# Substitutions in a minibinder against a Psychrobacillus DUF3006 family protein

The target is a DUF3006 family protein from Psychrobacillus, possibly a single domain of it.

Target sequence: MKKTYTLDRFDNFFGVFLLRSDESEQLLIPNGLIDNSIKEGDIVEIQKTEYSYDIALLKEETEQIKDKESSLLDQLKNNK

Starting minibinder sequence: SDEEEFARMTDEEKEELIERLIANFGKLLNSLVGKASANEKRWPFRVLLRYIRRMIKDSPELRRKFPDFERRVRAILLSALARS

Structure prediction before any mutation:
Amino acid sequence: MKKTYTLDRFDNFFGVFLLRSDESEQLLIPNGLIDNSIKEGDIVEIQKTEYSYDIALLKEETEQIKDKESSLLDQLKNNK
Amino acid sequence: SDEEEFARMTDEEKEELIERLIANFGKLLNSLVGKASANEKRWPFRVLLRYIRRMIKDSPELRRKFPDFERRVRAILLSALARS
């Protein structure tokens, strides 16, 4: 079953992915299983396999969310 | 890009920006009390934390000045969630 996540951060051992439909749900994937091209804030589709994870970058979704994040950050920089 | 913006800034300018972002995050969340869901409040919190992490990543001086910034921002979020 494929689900959509945000890569929120890397800690010492894991990438911390938040389920897009409910960000209280976290998926921890060992850093070594995450392609180096995937950066914090990226939107990905993840399918658990028997022995690992298939992680695919959703480029258009990532670009769209980056636009929303830019707008929020501009608001916080300028107090509206 | 954000990285181009950071490259043009001094550490002092970044320090001032971080304090402004945290203060304005508090104002934003106060304006959302009773109006927005918990998830609508958590999203700006995560965006802000990622942005600040990226800003201070390569500056030991800024990391020393803001050793507890995540806790400061989280406290604001938790206060807003408790008032909802």

All structures and binding effects described here are predicted by computation; none has been measured.

1. For the Arg46 to Met variant, predicted binding to the target deteriorates. Arg46, on the binder's third helix, lies against target Leu18 and Glu23 and forms a salt bridge with the latter. Methionine keeps the Leu18 contact but has no charge to offer the glutamate. New links from binder Lys27 to target Asn79 and from binder Arg53 to target Asp8 do not compensate, which suggests that a positive charge is useful here. The starting design remains the current lead.

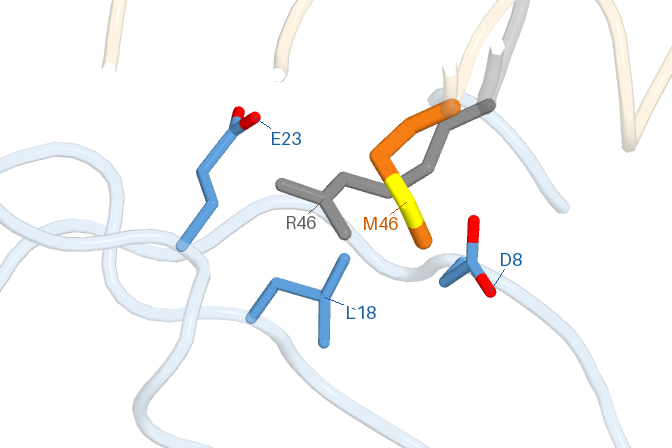
Arg46 to Met near target Asp8, Leu18 and Glu23, with the old side chain in gray, the new one in orange and target residues in blue. Here and below, any dashes link polar atoms that lie close in one sampled model; only those that persist from model to model count as bonds in the text.

2. Here is what Pro44 to Phe does in the model: it leaves affinity about the same. Both side chains rest on target Leu72 from the third helix, while neighboring binder Trp43 loses its own contact with that leucine in the variant. The aromatic ring may simply trade one hydrophobic contact for another. Pro44 stays.

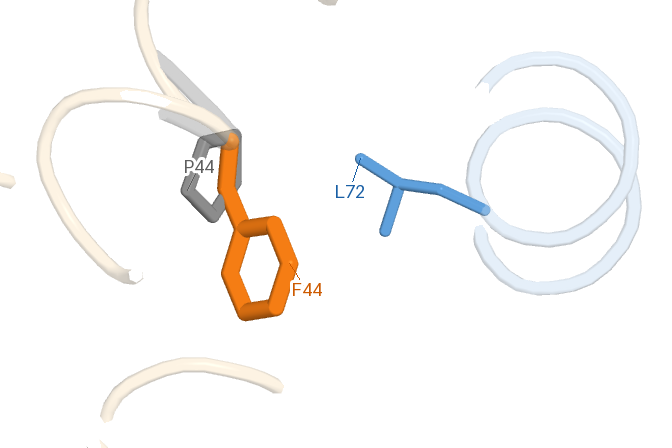
Pro44 to Phe beside target Leu72.

3. With Phe25 to Arg in place, the binder is expected to hold the target more loosely. Phe25, on the second helix, only grazes target Leu76, and arginine finds no lasting partner. Binder Asn39 gains contact with target Glu23, but binder Asn24 stops resting against Leu76. The phenylalanine may matter mainly by supporting the helix that presents its neighbors, so the current lead keeps it.

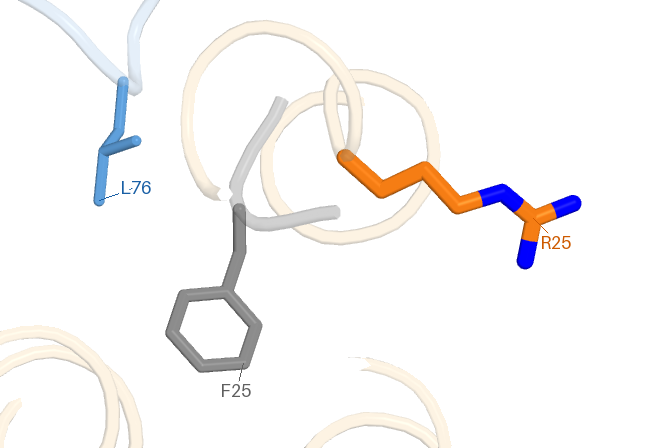
Phe25 to Arg near target Leu76.

4. If Trp43 to Asp goes ahead, the current lead is predicted to be by far the better binder. Trp43, on the third helix, spreads across target Ile65, Lys68, Glu69 and Leu72. Aspartate gives up that surface and puts a negative charge near target Glu23. Binder Arg46, Val47 and Arg50 also lose contact with target Leu18, Leu72 and Glu40, respectively. Charge repulsion, with nothing to replace the ring's contacts, is a plausible cause, and the substitution is dropped.

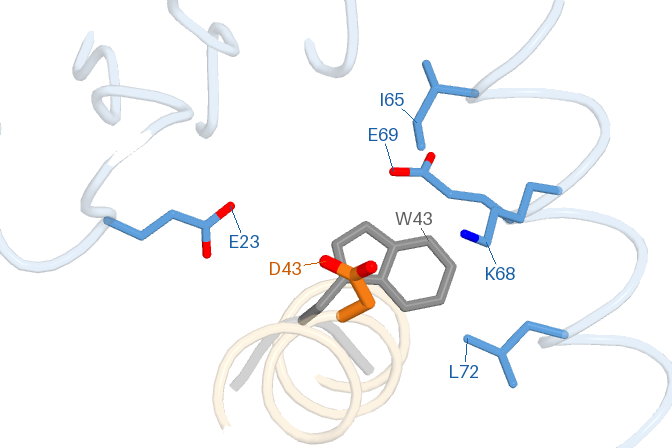
Trp43 to Asp with target Glu23, Ile65, Lys68, Glu69 and Leu72.

5. For the Arg20 to Tyr variant, binding probably persists much as before in the model. Binder Arg20, on the second helix, hydrogen-bonds to the backbone of target Lys77. Tyrosine leans on Lys77 and bonds to the backbone of target Asn79 instead. Either long, polar-tipped side chain seems able to engage this end of the target, and the current lead is unchanged.

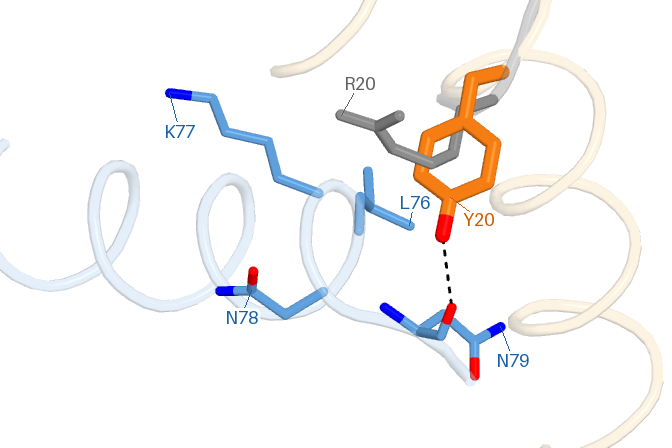
Arg20 to Tyr beside target Leu76, Lys77, Asn78 and Asn79.

6. Arg50 to Lys has this effect: it lowers predicted affinity. From the third helix, Arg50 fits against target Asp8, Glu40 and Gly41 and forms salt bridges with both Asp8 and Glu69. Lysine retains only the Glu69 bridge, and binder Arg53 loses contact with target Arg9. Charge alone appears insufficient, since arginine's broad guanidinium group can span acids that lysine's compact amine does not. Arg50 is retained.

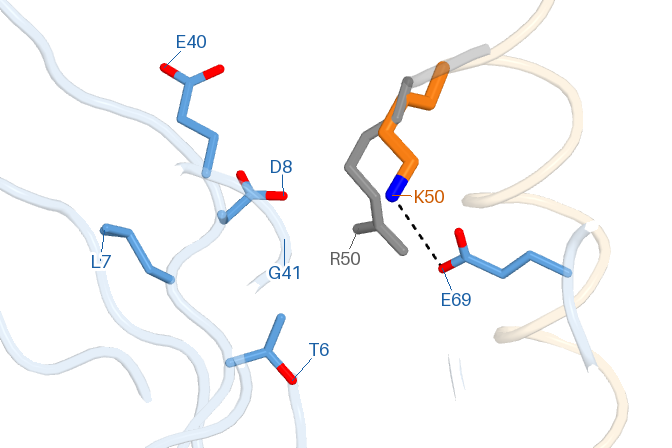
Arg50 to Lys among target Thr6, Leu7, Asp8, Glu40, Gly41 and Glu69.

7. Once Pro44 to Lys is introduced, the modelled binder grips the target more tightly. Lysine lies against target Leu72, as proline does, and binder Leu28 gains contact with target Gln75. These small differences do not fully explain the gain. Removing proline is unlikely to be the whole reason, since phenylalanine brings no benefit; a flexible chain with a water-friendly tip may suit the site better. This variant becomes the current lead.

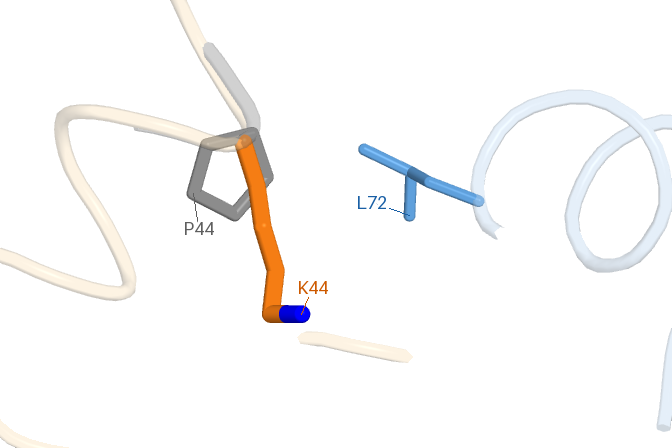
Pro44 to Lys beside target Leu72.

8. If Arg50 to Tyr is made, the current lead is expected to outperform the variant by a wide margin. Tyrosine touches and hydrogen-bonds to target Glu40, but the salt bridges to target Asp8 and Glu69 disappear, as does the contact between binder Arg53 and target Arg9. A neutral ring seems a poor answer to this cluster of acids, and Arg50 stays.

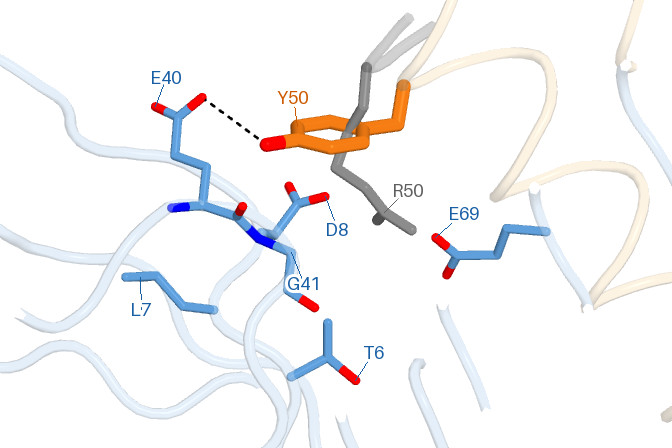
Arg50 to Tyr among target Thr6, Leu7, Asp8, Glu40, Gly41 and Glu69.

9. For the Arg42 to Tyr variant, computed binding stays at roughly the same level. Although position 42 is on the third helix with several interface residues, neither side chain engages the target consistently in this comparison. That probably explains why exchanging a charge for a ring matters so little. The current lead keeps Arg42.

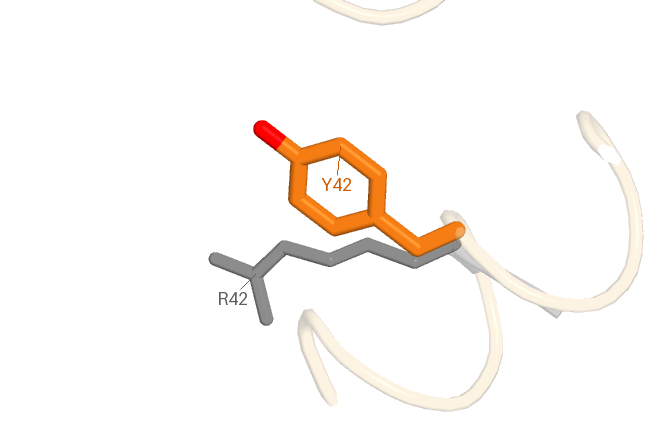
Arg42 to Tyr, with no target residue close enough to be drawn.

10. Here is what Ser79 to Asp does: it keeps predicted affinity essentially unchanged. Binder Ser79 sits on the fifth helix, and neither it nor the aspartate settles against the target. The added negative charge apparently meets nothing to attract or repel. It is not carried forward.

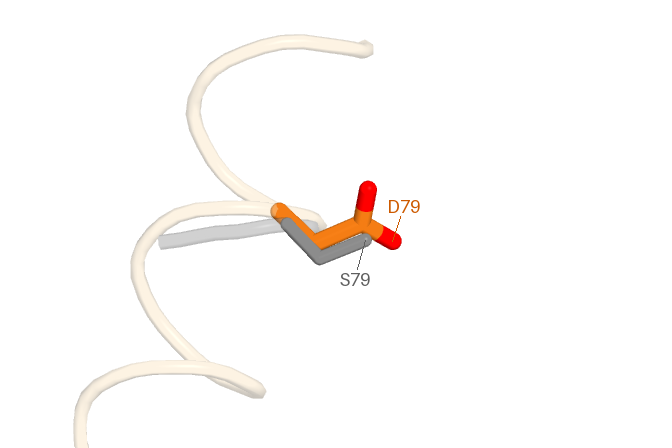
Ser79 to Asp, with no target residue near enough to be shown.

11. When Arg50 to Lys is made again, now alongside Lys44, the binder is predicted to bind more loosely. This time lysine merely brushes target Asp8 and forms neither of arginine's salt bridges. Binder Leu17 gains contact with target Lys77, while binder Arg53 again loses target Arg9. The same result in a different background strengthens the inference that arginine's shape matters as well as its charge. The current lead stands.

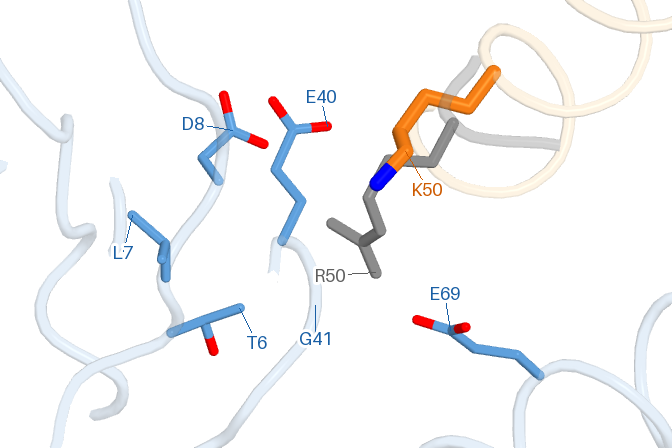
Arg50 to Lys in the Lys44 background, with target Thr6, Leu7, Asp8, Glu40, Gly41 and Glu69.

12. If Trp43 to Lys goes ahead, the current lead is outperformed in predicted binding. Lysine leaves the target helix that tryptophan covers and turns to a target loop, lying along Arg20 and Glu23 and hydrogen-bonding to the Arg20 backbone, despite the like charge of that arginine. Binder Asn39 gains hydrogen bonds to the backbone of target Arg20 and Ser21, and binder Leu17 contacts target Lys77. In exchange, binder Leu28 loses target Gln75 and binder Arg46 loses its bridge to target Glu23. Aspartate and lysine both forfeit the ring's contacts, so their opposite outcomes suggest that length and a positive charge suit this acidic loop. The variant, carrying Lys43 and Lys44, becomes the current lead.

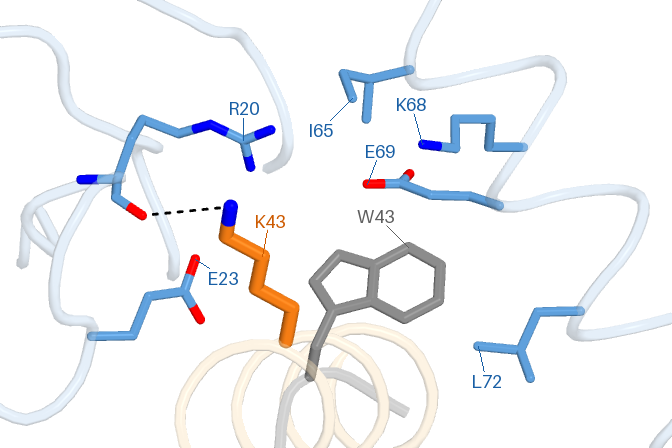
Trp43 to Lys with target Arg20, Glu23, Ile65, Lys68, Glu69 and Leu72.

13. For the Lys44 to Ile variant, predicted binding weakens. Isoleucine still touches target Leu72, but binder Asn39 loses its backbone hydrogen bonds to target Arg20 and Ser21 and its contact with Asp22. Binder Arg46 regains target Glu23 and binder Arg53 picks up links to target Asp8 and Glu40, without offsetting the loss. Every residue tried at position 44 reaches Leu72, so the differences may lie in how each seats the start of the third helix. Lys44 stays.

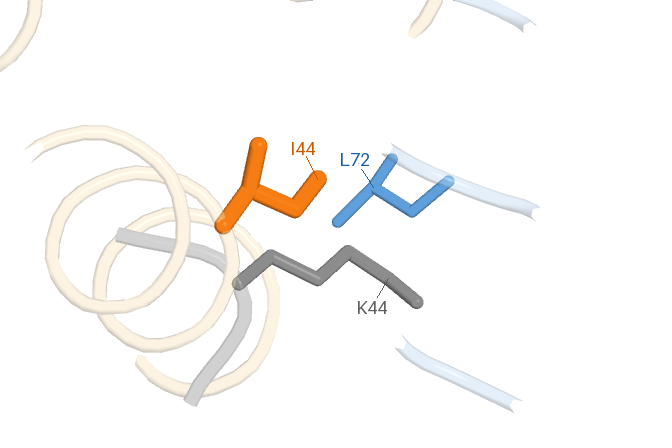
Lys44 to Ile beside target Leu72.

14. Leu17 to Gln does this to the binder: it leaves modelled affinity about where it is. Leu17, on the second helix, rests against target Lys77, and glutamine does the same. The contact does not seem to need a hydrophobic side chain. The current lead keeps Leu17.

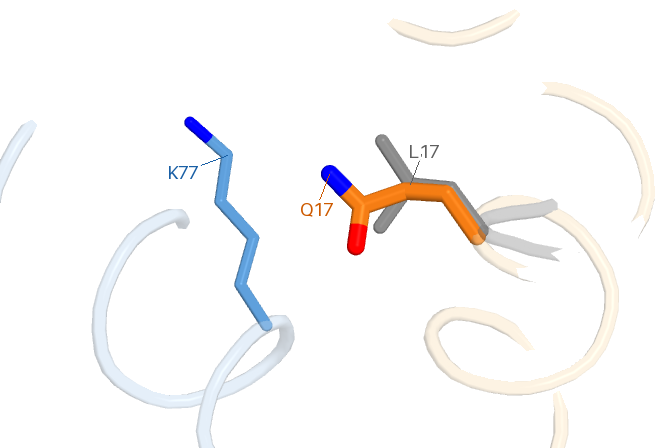
Leu17 to Gln beside target Lys77.

15. With Leu17 to Asp, the binder is expected to bind about as before. The shorter aspartate loses contact with target Lys77 and forms no salt bridge, despite its opposite charge. Together with the glutamine result, this suggests that position 17 contributes little. The substitution is set aside.

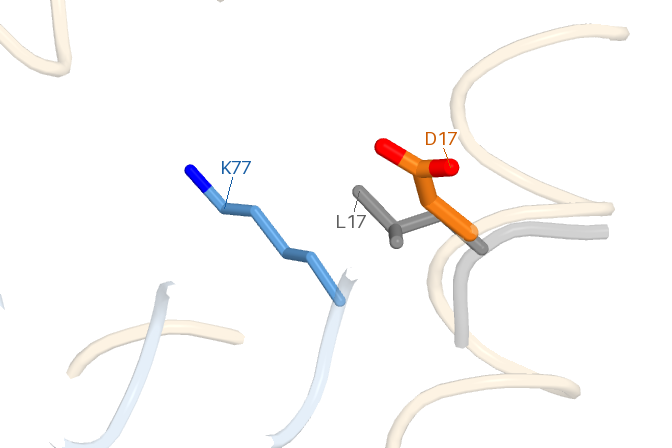
Leu17 to Asp near target Lys77.

16. If Glu5 to Asp is made, the variant roughly matches the current lead in the predictions. Glu5, on the first helix, forms a salt bridge with target Lys77, which aspartate, a methylene shorter, does not sustain. Exposed ion pairs often add little because water competes for both partners, and that may apply here. Glu5 remains.

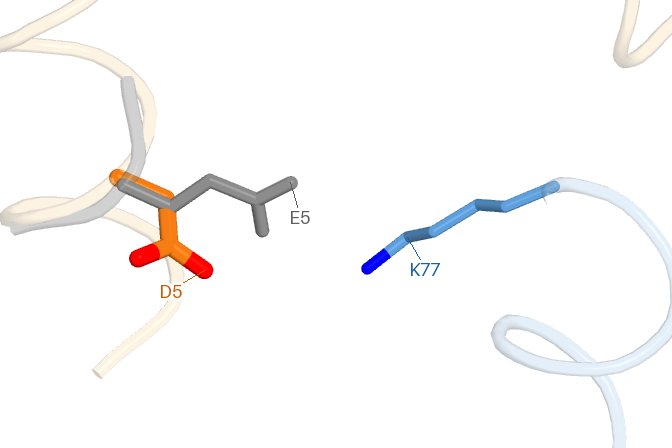
Glu5 to Asp near target Lys77.

17. For the Leu28 to Arg variant, predicted binding is largely unaffected. Leu28, on the second helix, sits against target Leu76, whereas arginine only skims Gln75 and Leu76. Binder Arg53 gains a hydrogen bond to the backbone of target Asp8, and binder Leu17 loses target Lys77. Other binder residues also cover Leu76, which may make this contact dispensable. The current lead is unchanged.

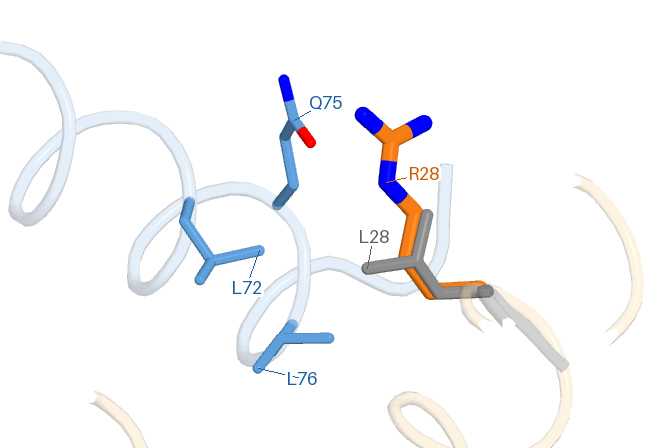
Leu28 to Arg near target Leu72, Gln75 and Leu76.

18. Here is what Asn24 to Ile does: it reduces computed affinity. Binder Asn24, on the second helix, both touches target Leu76 and hydrogen-bonds to its backbone. Isoleucine contacts target Leu76 and Asn79 but cannot make that bond. The accompanying changes at binder Arg53 and Leu17 also occur with Leu28 to Arg, at no evident cost, so the missing hydrogen bond is the likelier cause. Asn24 is kept.

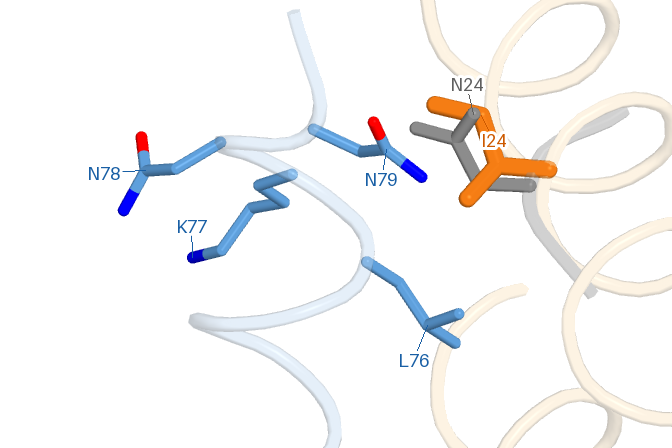
Asn24 to Ile beside target Leu76, Lys77, Asn78 and Asn79.

19. Once Val47 to Lys is introduced, the binder is predicted to hold the target less tightly. Val47, on the third helix, nestles against target Glu69, Leu72 and Leu73. Lysine keeps these contacts and adds a salt bridge to Glu69, while binder Leu48 gains target Leu76 and binder Leu17 loses target Lys77. The contacts alone do not explain the decline. Placing a charge beside the leucines may cost more than the bridge returns, especially as binder Arg50 already pairs with Glu69 in the current lead. Val47 stays.

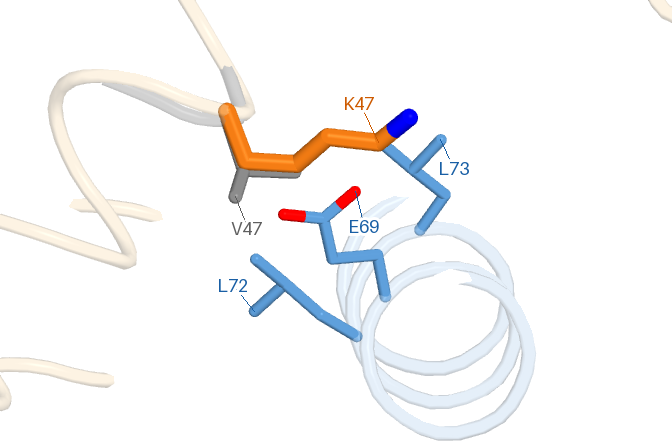
Val47 to Lys against target Glu69, Leu72 and Leu73.

The best design overall is variant 12, which combines Pro44 to Lys with Trp43 to Lys. It is predicted to bind far better than the starting design, and its interface is modelled with confidence.

Final sequence: SDEEEFARMTDEEKEELIERLIANFGKLLNSLVGKASANEKRKKFRVLLRYIRRMIKDSPELRRKFPDFERRVRAILLSALARS

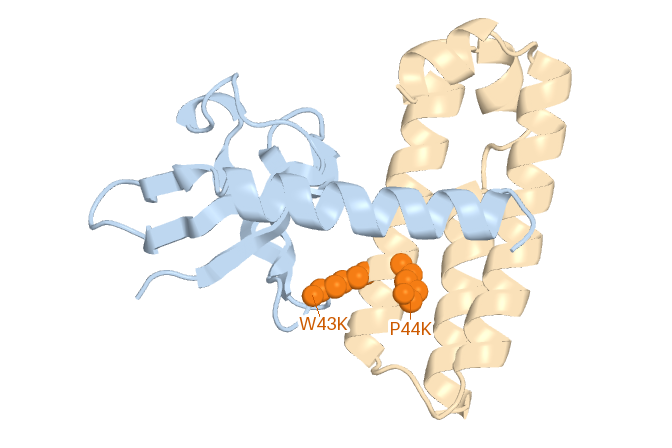
The whole final complex, with the target in pale blue, the binder in pale orange and the side chains that differ from the start as orange spheres.

The predictions favor a binder that brings positive side chains to the target's acidic strands and loops while covering the leucines of its helix. Binder position 50 is best served by arginine, bridging target Asp8 and Glu69. Arginine is also preferred to methionine at 46, where it touches target Leu18 and, in the final design, pairs with Asp8. Lysine is favored at 43, along the target loop from Arg20 to Glu23 that binder Asn39 also hydrogen-bonds to, and at 44, against target Leu72.

Along the target helix, the predictions favor a compact nonpolar valine at binder position 47, against target Leu72 and Leu73, and a hydrogen-bonding asparagine at 24 for the backbone of target Leu76. Binder Phe25 is worth keeping despite its marginal contact. Binder Leu21 and Tyr51 also meet this helix, but their importance is untested. Binder positions 5, 17, 20, 28, 42 and 79 tolerate the substitutions tried without gaining from them.

The predictions argue most strongly against aspartate at binder position 43 and tyrosine at 50. They also disfavor lysine at 47 or 50, isoleucine at 24 or 44, methionine at 46 and arginine at 25. An added salt bridge or hydrophobic contact is no guarantee of better predicted binding when it disturbs a site that already fits.